Client: The target is an Lrp/AsnC family transcriptional regulator from Euryarchaeota: MIAFILCVVQPGTEEDVIEKISNMKNVIEVHELYGEYDMIVKVNVKELGELDILTSSIRRVPGVQMSSTMIKK

The starting binder is a nanobody: DVQLVESGGGLVQPGGSLRLSCAASGFTFSSYIMGWFRQAPGKEREFIGAIDTSGPPSYYAVSEWGRFTISRDNSKNTLYLQMNSLRPEDTAVYYCAAVRRGISTSSSPYDYWGQGTLVTVSS

The two are predicted to dock like this:
């Protein structure tokens, strides 16, 4: 199951946030964005329970202000 | 001139199903990623899902996972939303939208919007 997590990140924390998220299990890619979201995280998980755990972990990273998730089908 | 016209909304009982359509004109439909959003009274517009220019892959919000299916027919310039296992929480105005550059769960990047169709899920 491939999903994408879009994040709003506090200005000045981007490098620390990228490092922490990139080291998380099941995270494939992390990219900075321009526009309403600052960052996109591509993940591969087995099921919705793992996705929920991972999105919760990402939201706890200092500097992550909000997130929105979509699942690729 | 660009038009997106949603249809198929109405009153449905909890547990029911409904199929929405979005008829597009005035632009090259097959060049646009198409999305569905909804807005309940007093709430912000919420992403439901999107479908790539040629059809699959499609992308869905977590809250609707497994209940909703997005499809498109480029020969008819029409986007569809099949909604199953409807709940009172699904009561909202449903909007189709078009974007050229990439899928977003935010409404602001979308270039064109329909006027919406009302779905009411109630006993």
């Amino acid at each position: 199951m491939i999903a994408f997590i879009l994040c709003v990140v506090q200005p000045g924390t981007e490098e620390d946030v990228i490092e922490k998220i990139s080291n998380m299990k099941n995270v494939i890619e992390v990219h900075e964005l321009y526009g309403e979201y600052d960052m996109i995280v591509k993940v591969n998980v087995k099921e919705l329970g793992e996705l929920d755990i991972l999105t919760s972990s990402i939201r706890r990273v200092p500097g992550v202000q909000m997130s929105s998730t979509m699942i690729k089908k | 001139d660009v038009q997106l016209v949603e249809s198929g909304g109405g009153l449905v009982q909890p547990g029911g199903s409904l199929r929405l359509s979005c008829a597009a004109s005035g632009f090259t439909f097959s060049s646009y990623i198409m999305g569905w959003f909804r807005q309940a009274p007093g709430k912000e517009r919420e992403f439901i899902g999107a479908i790539d220019t040629s059809g699959p892959p499609s992308y869905y919000a977590v809250s609707e996972w497994g209940r909703f299916t997005i499809s498109r027919d480029n020969s008819k310039n029409t986007l569809y939303l099949q909604m199953n296992s409807l709940r009172p929480e699904d009561t909202a105005v449903y909007y189709c939208a078009a974007v050229r550059r990439g899928i977003s769960t935010s409404s602001s990047p979308y270039d064109y919007w329909g006027q919406g169709t009302l779905v009411t899920v109630s006993s």

How does it sit?

Consultant: Every structure and binding outcome here is computed, not measured. Numbering runs sequentially along each chain, without an antibody scheme.

The binder's Ser58 in CDR2 and Tyr60 in the framework pair backbone to backbone with Lys73 and Ile71 of a target strand. Framework Val62 and Trp65 also rest against target Ile71. CDR3 reaches from target Met70 to the loop carrying target Glu36 and Tyr37.

Client: The first trial makes p.Tyr59Phe and p.Gly102Arg's neighbour-free position aromatic: that is, the two binder substitutions are p.Tyr59Phe and p.Gly102Phe. Tyr59 in CDR2 lies against target Phe4, Met70 and Lys72, while Gly102 in CDR3 has no stable contact. Would the pair change binding?

Consultant: Yes, predicted binding is weaker, and no reliable pose emerges. Either the missing hydroxyl or the added bulk could be responsible.

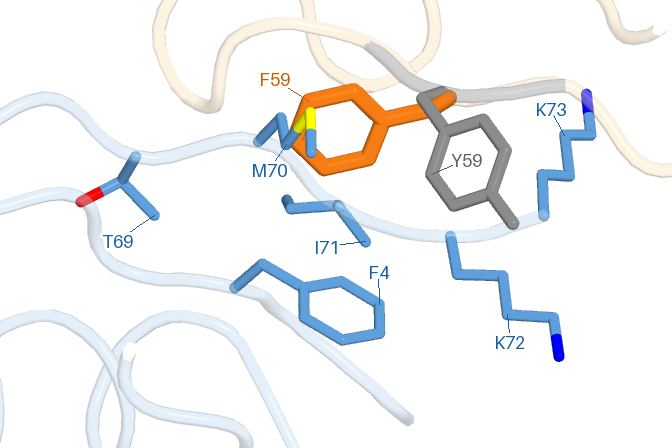
Binder p.Tyr59Phe is overlaid on the earlier pose near target Phe4, Met70 and Lys72, with the old side chain gray, the new one orange and target residues blue. The close-ups each come from a single predicted structure, whose polar contacts are dashed; the description keeps to bonds found in a majority of the models.

Client: Thr105 in CDR3 touches target Leu6 and Met70 and hydrogen-bonds to target Tyr37 and Ser68. With p.Thr105Val, would binding get stronger?

Consultant: No, it is predicted to weaken, and the pose is uncertain. Valine has threonine's shape without its hydroxyl, suggesting that those hydrogen bonds matter.

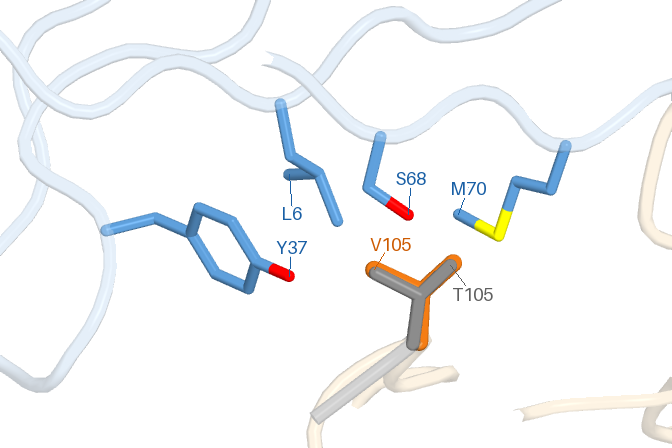
Binder p.Thr105Val is overlaid on the earlier pose near target Tyr37 and Ser68.

Client: Does combining p.Tyr59Val with p.Thr105Val, at two positions touching target Met70, weaken the interaction?

Consultant: Yes, the predicted loss is large, with no dependable pose. Removing the aromatic ring probably adds a packing defect to the missing hydrogen bonds.

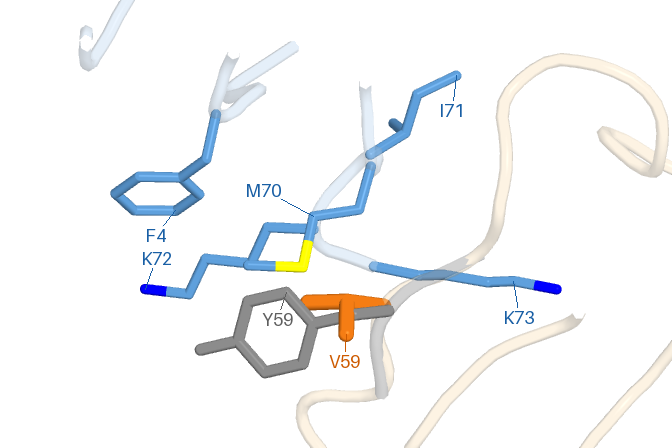
Binder p.Tyr59Val is overlaid on the earlier pose near target Phe4, Met70 and Lys72.

Client: Pro57 in CDR2 rests against target Lys72. What is expected from p.Pro57Asp?

Consultant: Probably improved binding. Aspartate keeps that contact and adds a salt bridge to the lysine, so complementary charge likely explains the predicted gain. This becomes the best design so far, and Asp57 carries forward.

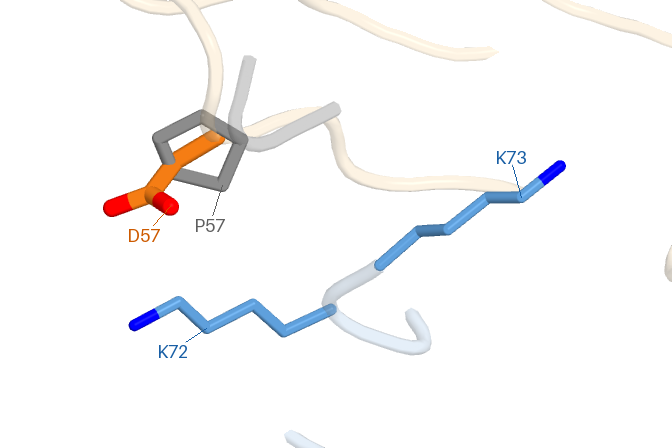
Binder p.Pro57Asp is shown beside target Lys72 and Lys73.

Client: Binder Ser58 shares a backbone hydrogen bond with target Lys73. Is p.Ser58Ala likely to reinforce the interaction?

Consultant: No, it is predicted to undermine it severely. The backbone bond survives, so the contacts don't explain the loss.

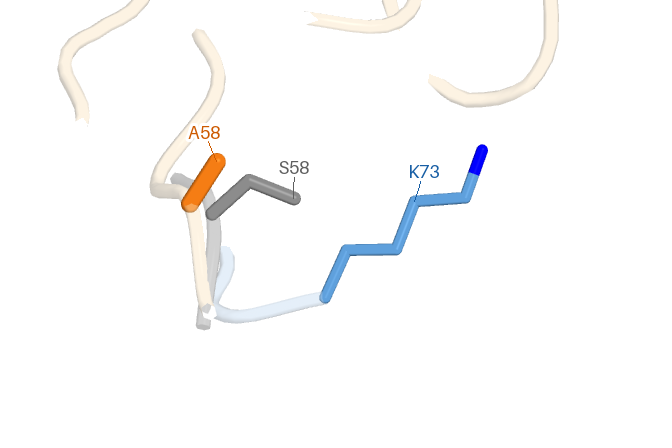
Binder p.Ser58Ala is shown beside target Lys73.

Client: Is p.Thr105Phe, replacing the hydrogen-bond partner of target Tyr37 and Ser68, predicted to strengthen or weaken binding?

Consultant: To weaken it greatly, leaving no trustworthy pose. The ring cannot make those bonds and may be too large for the site.

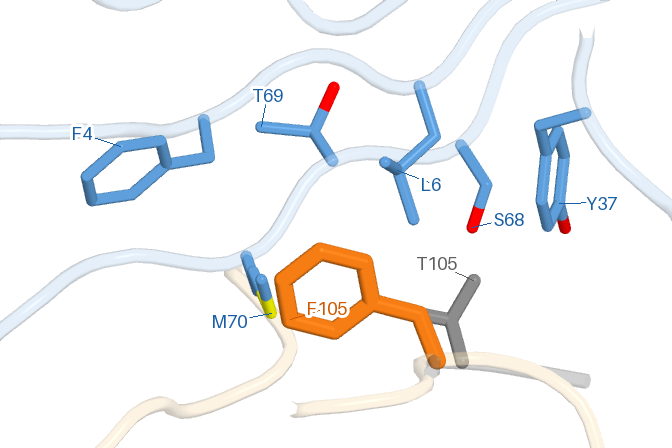
Binder p.Thr105Phe is overlaid on the earlier pose near target Leu6, Tyr37 and Ser68.

Client: Binder Asp57 forms a salt bridge with target Lys72, and binder Thr105 still has its hydrogen bonds. Would p.Asp57Trp with p.Thr105Val bind differently from the best design so far?

Consultant: Yes, far more weakly in the prediction, with the binder's placement unresolved. Giving up both a charge and a hydroxyl is the likely cause, though their shares are unclear.

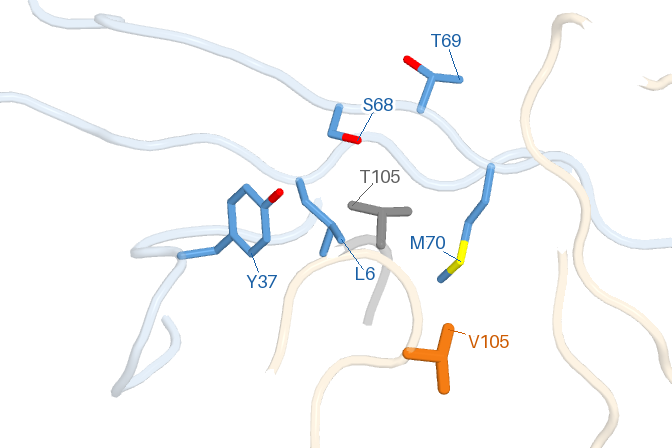
Binder p.Thr105Val is overlaid on the earlier pose near target Tyr37, Ser68 and Met70.

Client: Binder Gly102 has no lasting contact. If the binder carried p.Gly102Arg, would binding get stronger?

Consultant: Yes, modelled binding strengthens. Arginine lies against target Leu33 and hydrogen-bonds to the backbone of target Tyr34. Its length and polar tip seem to give CDR3 another hold on that loop. Arg102 joins Asp57 in the best design so far.

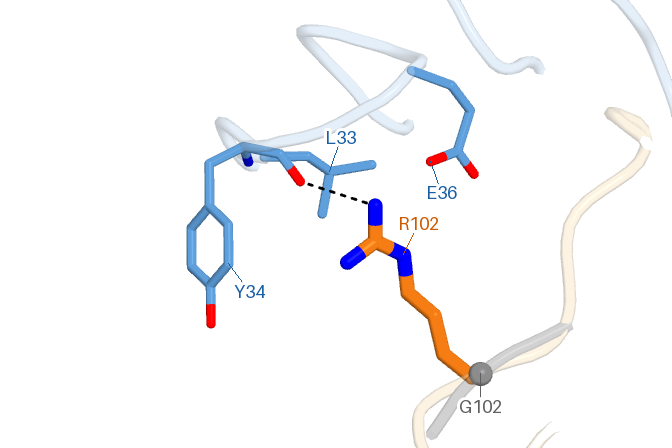
Binder p.Gly102Arg is shown with target Leu33, Tyr34 and Glu36.

Client: Ile103 in CDR3 touches target Met70. Does p.Ile103Phe weaken the interaction?

Consultant: Yes, computed binding falls sharply. Phenylalanine still meets that methionine, but binder Ser106 loses its packing against target Glu36. The larger ring may shift the surrounding CDR3.

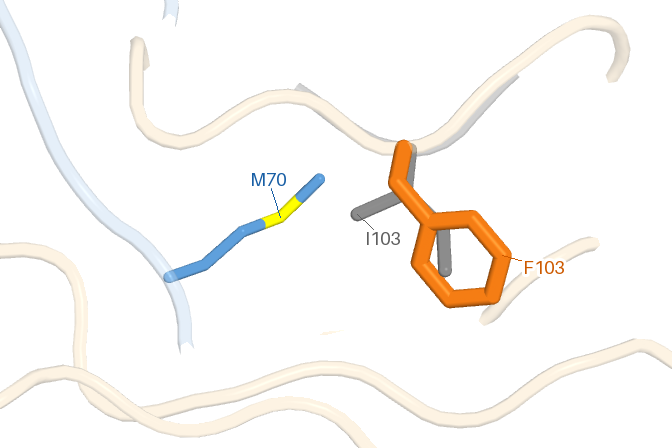
Binder p.Ile103Phe is shown beside target Met70.

Client: Pro109 in CDR3 sits against target Glu36. What is the expected outcome of p.Pro109Glu?

Consultant: Probably unchanged binding. Glutamate keeps the contact and hydrogen-bonds to that residue's backbone. Binder Ser108 gains packing and a hydrogen bond with target Glu36, and framework Phe47 meets target Met70, but binder Ser104 loses its bond to target Glu36. These changes may offset one another, and the substitution is not kept.

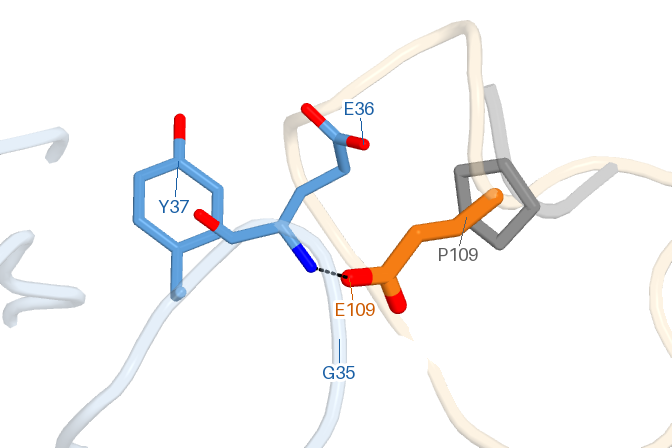
Binder p.Pro109Glu is shown with target Gly35, Glu36 and Tyr37.

Client: In the best design so far, Ser108 in CDR3 only grazes target Glu36. Is p.Ser108Arg likely to reinforce the interaction?

Consultant: No, the prediction is much weaker binding. Despite the acidic neighbour, arginine finds no consistent contact. Perhaps only a small side chain fits here.

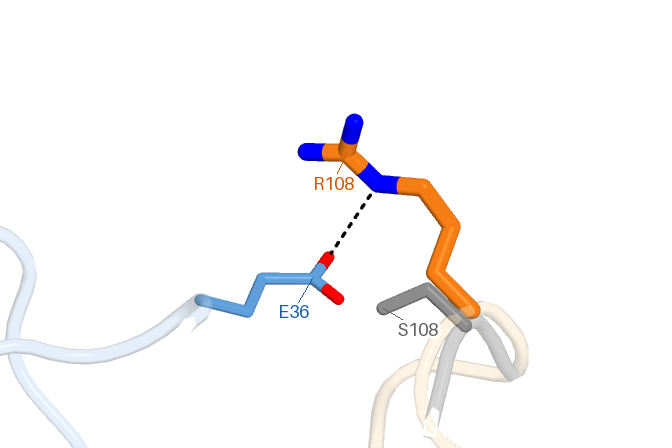
Binder p.Ser108Arg is shown with target Glu36.

Client: Binder Thr105 still bonds to target Tyr37 and Ser68. With Asp57 and Arg102 now in the binder, is p.Thr105Val predicted to strengthen or weaken binding?

Consultant: To weaken it greatly. Valine touches target Leu6, Tyr37 and Met70 but makes neither hydrogen bond. New bonds from binder Ser106 to target Tyr37 and binder Ser108 to target Glu36 apparently cannot compensate.

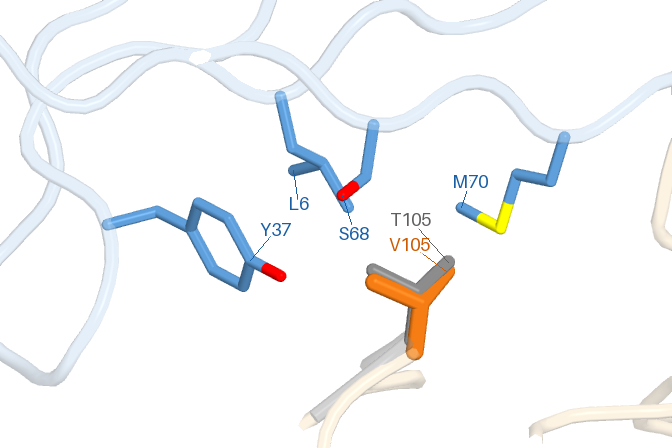
Binder p.Thr105Val is shown among target Leu6, Tyr37, Ser68 and Met70.

Client: Binder Ile33 in CDR1 has no regular target contact, and binder Pro109 touches target Glu36. Would p.Ile33Ser together with p.Pro109Glu change binding?

Consultant: Yes, predicted binding is stronger, and both enter the best design so far. Binder Ser33 makes no persistent contact, while Glu109 brings the same gains and loss as before. Since p.Pro109Glu alone is neutral, the serine appears to help, by itself or together with the glutamate. The contacts don't show how.

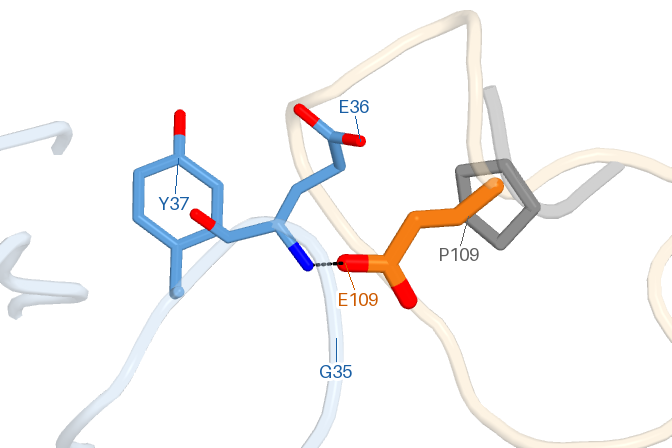
Binder p.Pro109Glu is shown beside target Gly35, Glu36 and Tyr37.

Client: Binder Arg102 holds target Leu33 and Tyr34, and binder Thr105 bonds to target Tyr37 and Ser68. With p.Arg102Lys and p.Thr105Ile, would binding get stronger?

Consultant: No, it is expected to weaken drastically. Lysine only brushes target Leu33, and isoleucine meets target Leu6, Ser68, Thr69 and Met70 without hydrogen bonds. Binder Ile103 leaves target Met70, while binder Ser106 trades its packing on the target loop for a bond to Glu36. Lost polar anchors at either substituted position could contribute.

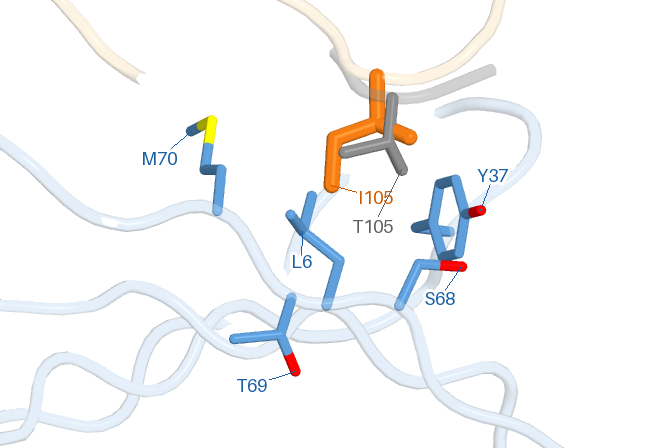
Binder p.Thr105Ile is shown among target Leu6, Tyr37, Ser68 and Met70.

Client: Binder Glu109 touches target Glu36 and bonds to its backbone. Does p.Glu109His weaken the interaction?

Consultant: Yes, the modelled interaction weakens. Histidine makes no stable contact, and binder Arg102 loses its bond to target Tyr34. The glutamate may help position CDR3 along that loop.

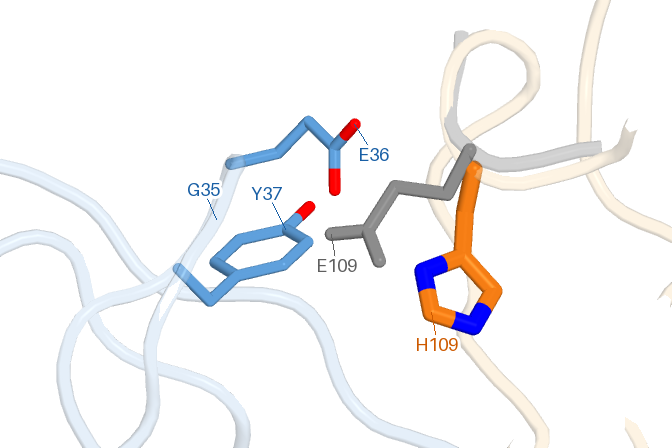
Binder p.Glu109His is shown with target Gly35, Glu36 and Tyr37.

Client: Binder Ser108 and Glu109 both touch and hydrogen-bond to target Glu36. What is expected from p.Ser108Thr with p.Glu109Arg?

Consultant: Greatly diminished binding is predicted. Arginine forms a salt bridge with target Glu36, but threonine hardly reaches it, and both earlier hydrogen bonds disappear. Charge pairing seems a poor replacement for that arrangement, although neither substitution is isolated here.

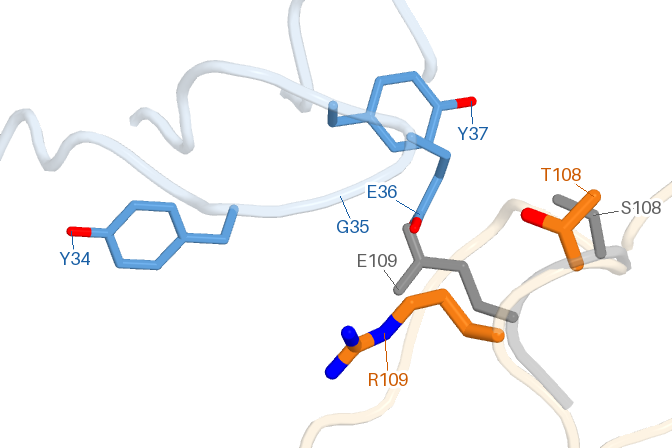
Binder p.Glu109Arg and p.Ser108Thr are shown with target Tyr34, Gly35, Glu36 and Tyr37.

Client: Which design ranks best overall?

Consultant: The one carrying p.Ile33Ser, p.Pro57Asp, p.Gly102Arg and p.Pro109Glu: DVQLVESGGGLVQPGGSLRLSCAASGFTFSSYSMGWFRQAPGKEREFIGAIDTSGPDSYYAVSEWGRFTISRDNSKNTLYLQMNSLRPEDTAVYYCAAVRRRISTSSSEYDYWGQGTLVTVSS

Its interface is confidently modelled, and its predicted binding is far better than the starting design's.

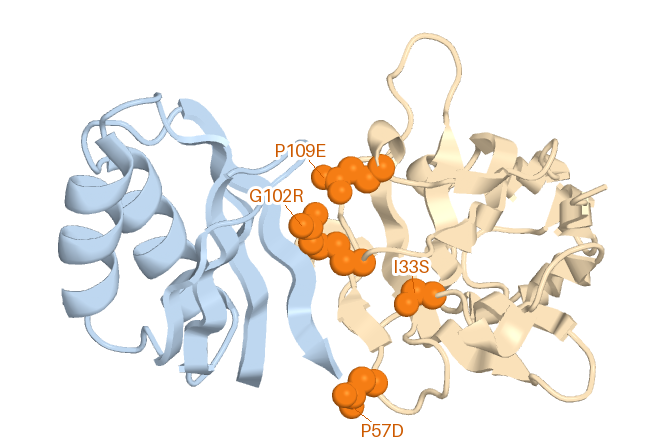
The final complex shows the target in pale blue and the binder in pale orange, with side chains that differ from the start as orange spheres.

Client: What does this target want from a binder?

Consultant: Along the target strand from Thr69 to Lys73, the predictions favor backbone pairing through binder Ser58 and Tyr60, a tyrosine ring at 59 and an acidic residue at 57 facing target Lys72. Binder Phe47, Val62, Trp65 and Ile103 supply hydrophobic packing.

In CDR3, they favor threonine at 105, whose hydroxyl reaches target Tyr37 and Ser68. The target loop is held by binder Arg101, Arg102 and Glu109 bonding to its backbone, and by small, polar Ser106 and Ser108 beside target Glu36. Binder Ser33 is favored alongside Glu109.

The predictions argue against nonpolar replacements at binder position 105, alanine at 58, and extra bulk at 103 or 108. They also give no support for placing arginine at 108 or 109 simply because target Glu36 is acidic.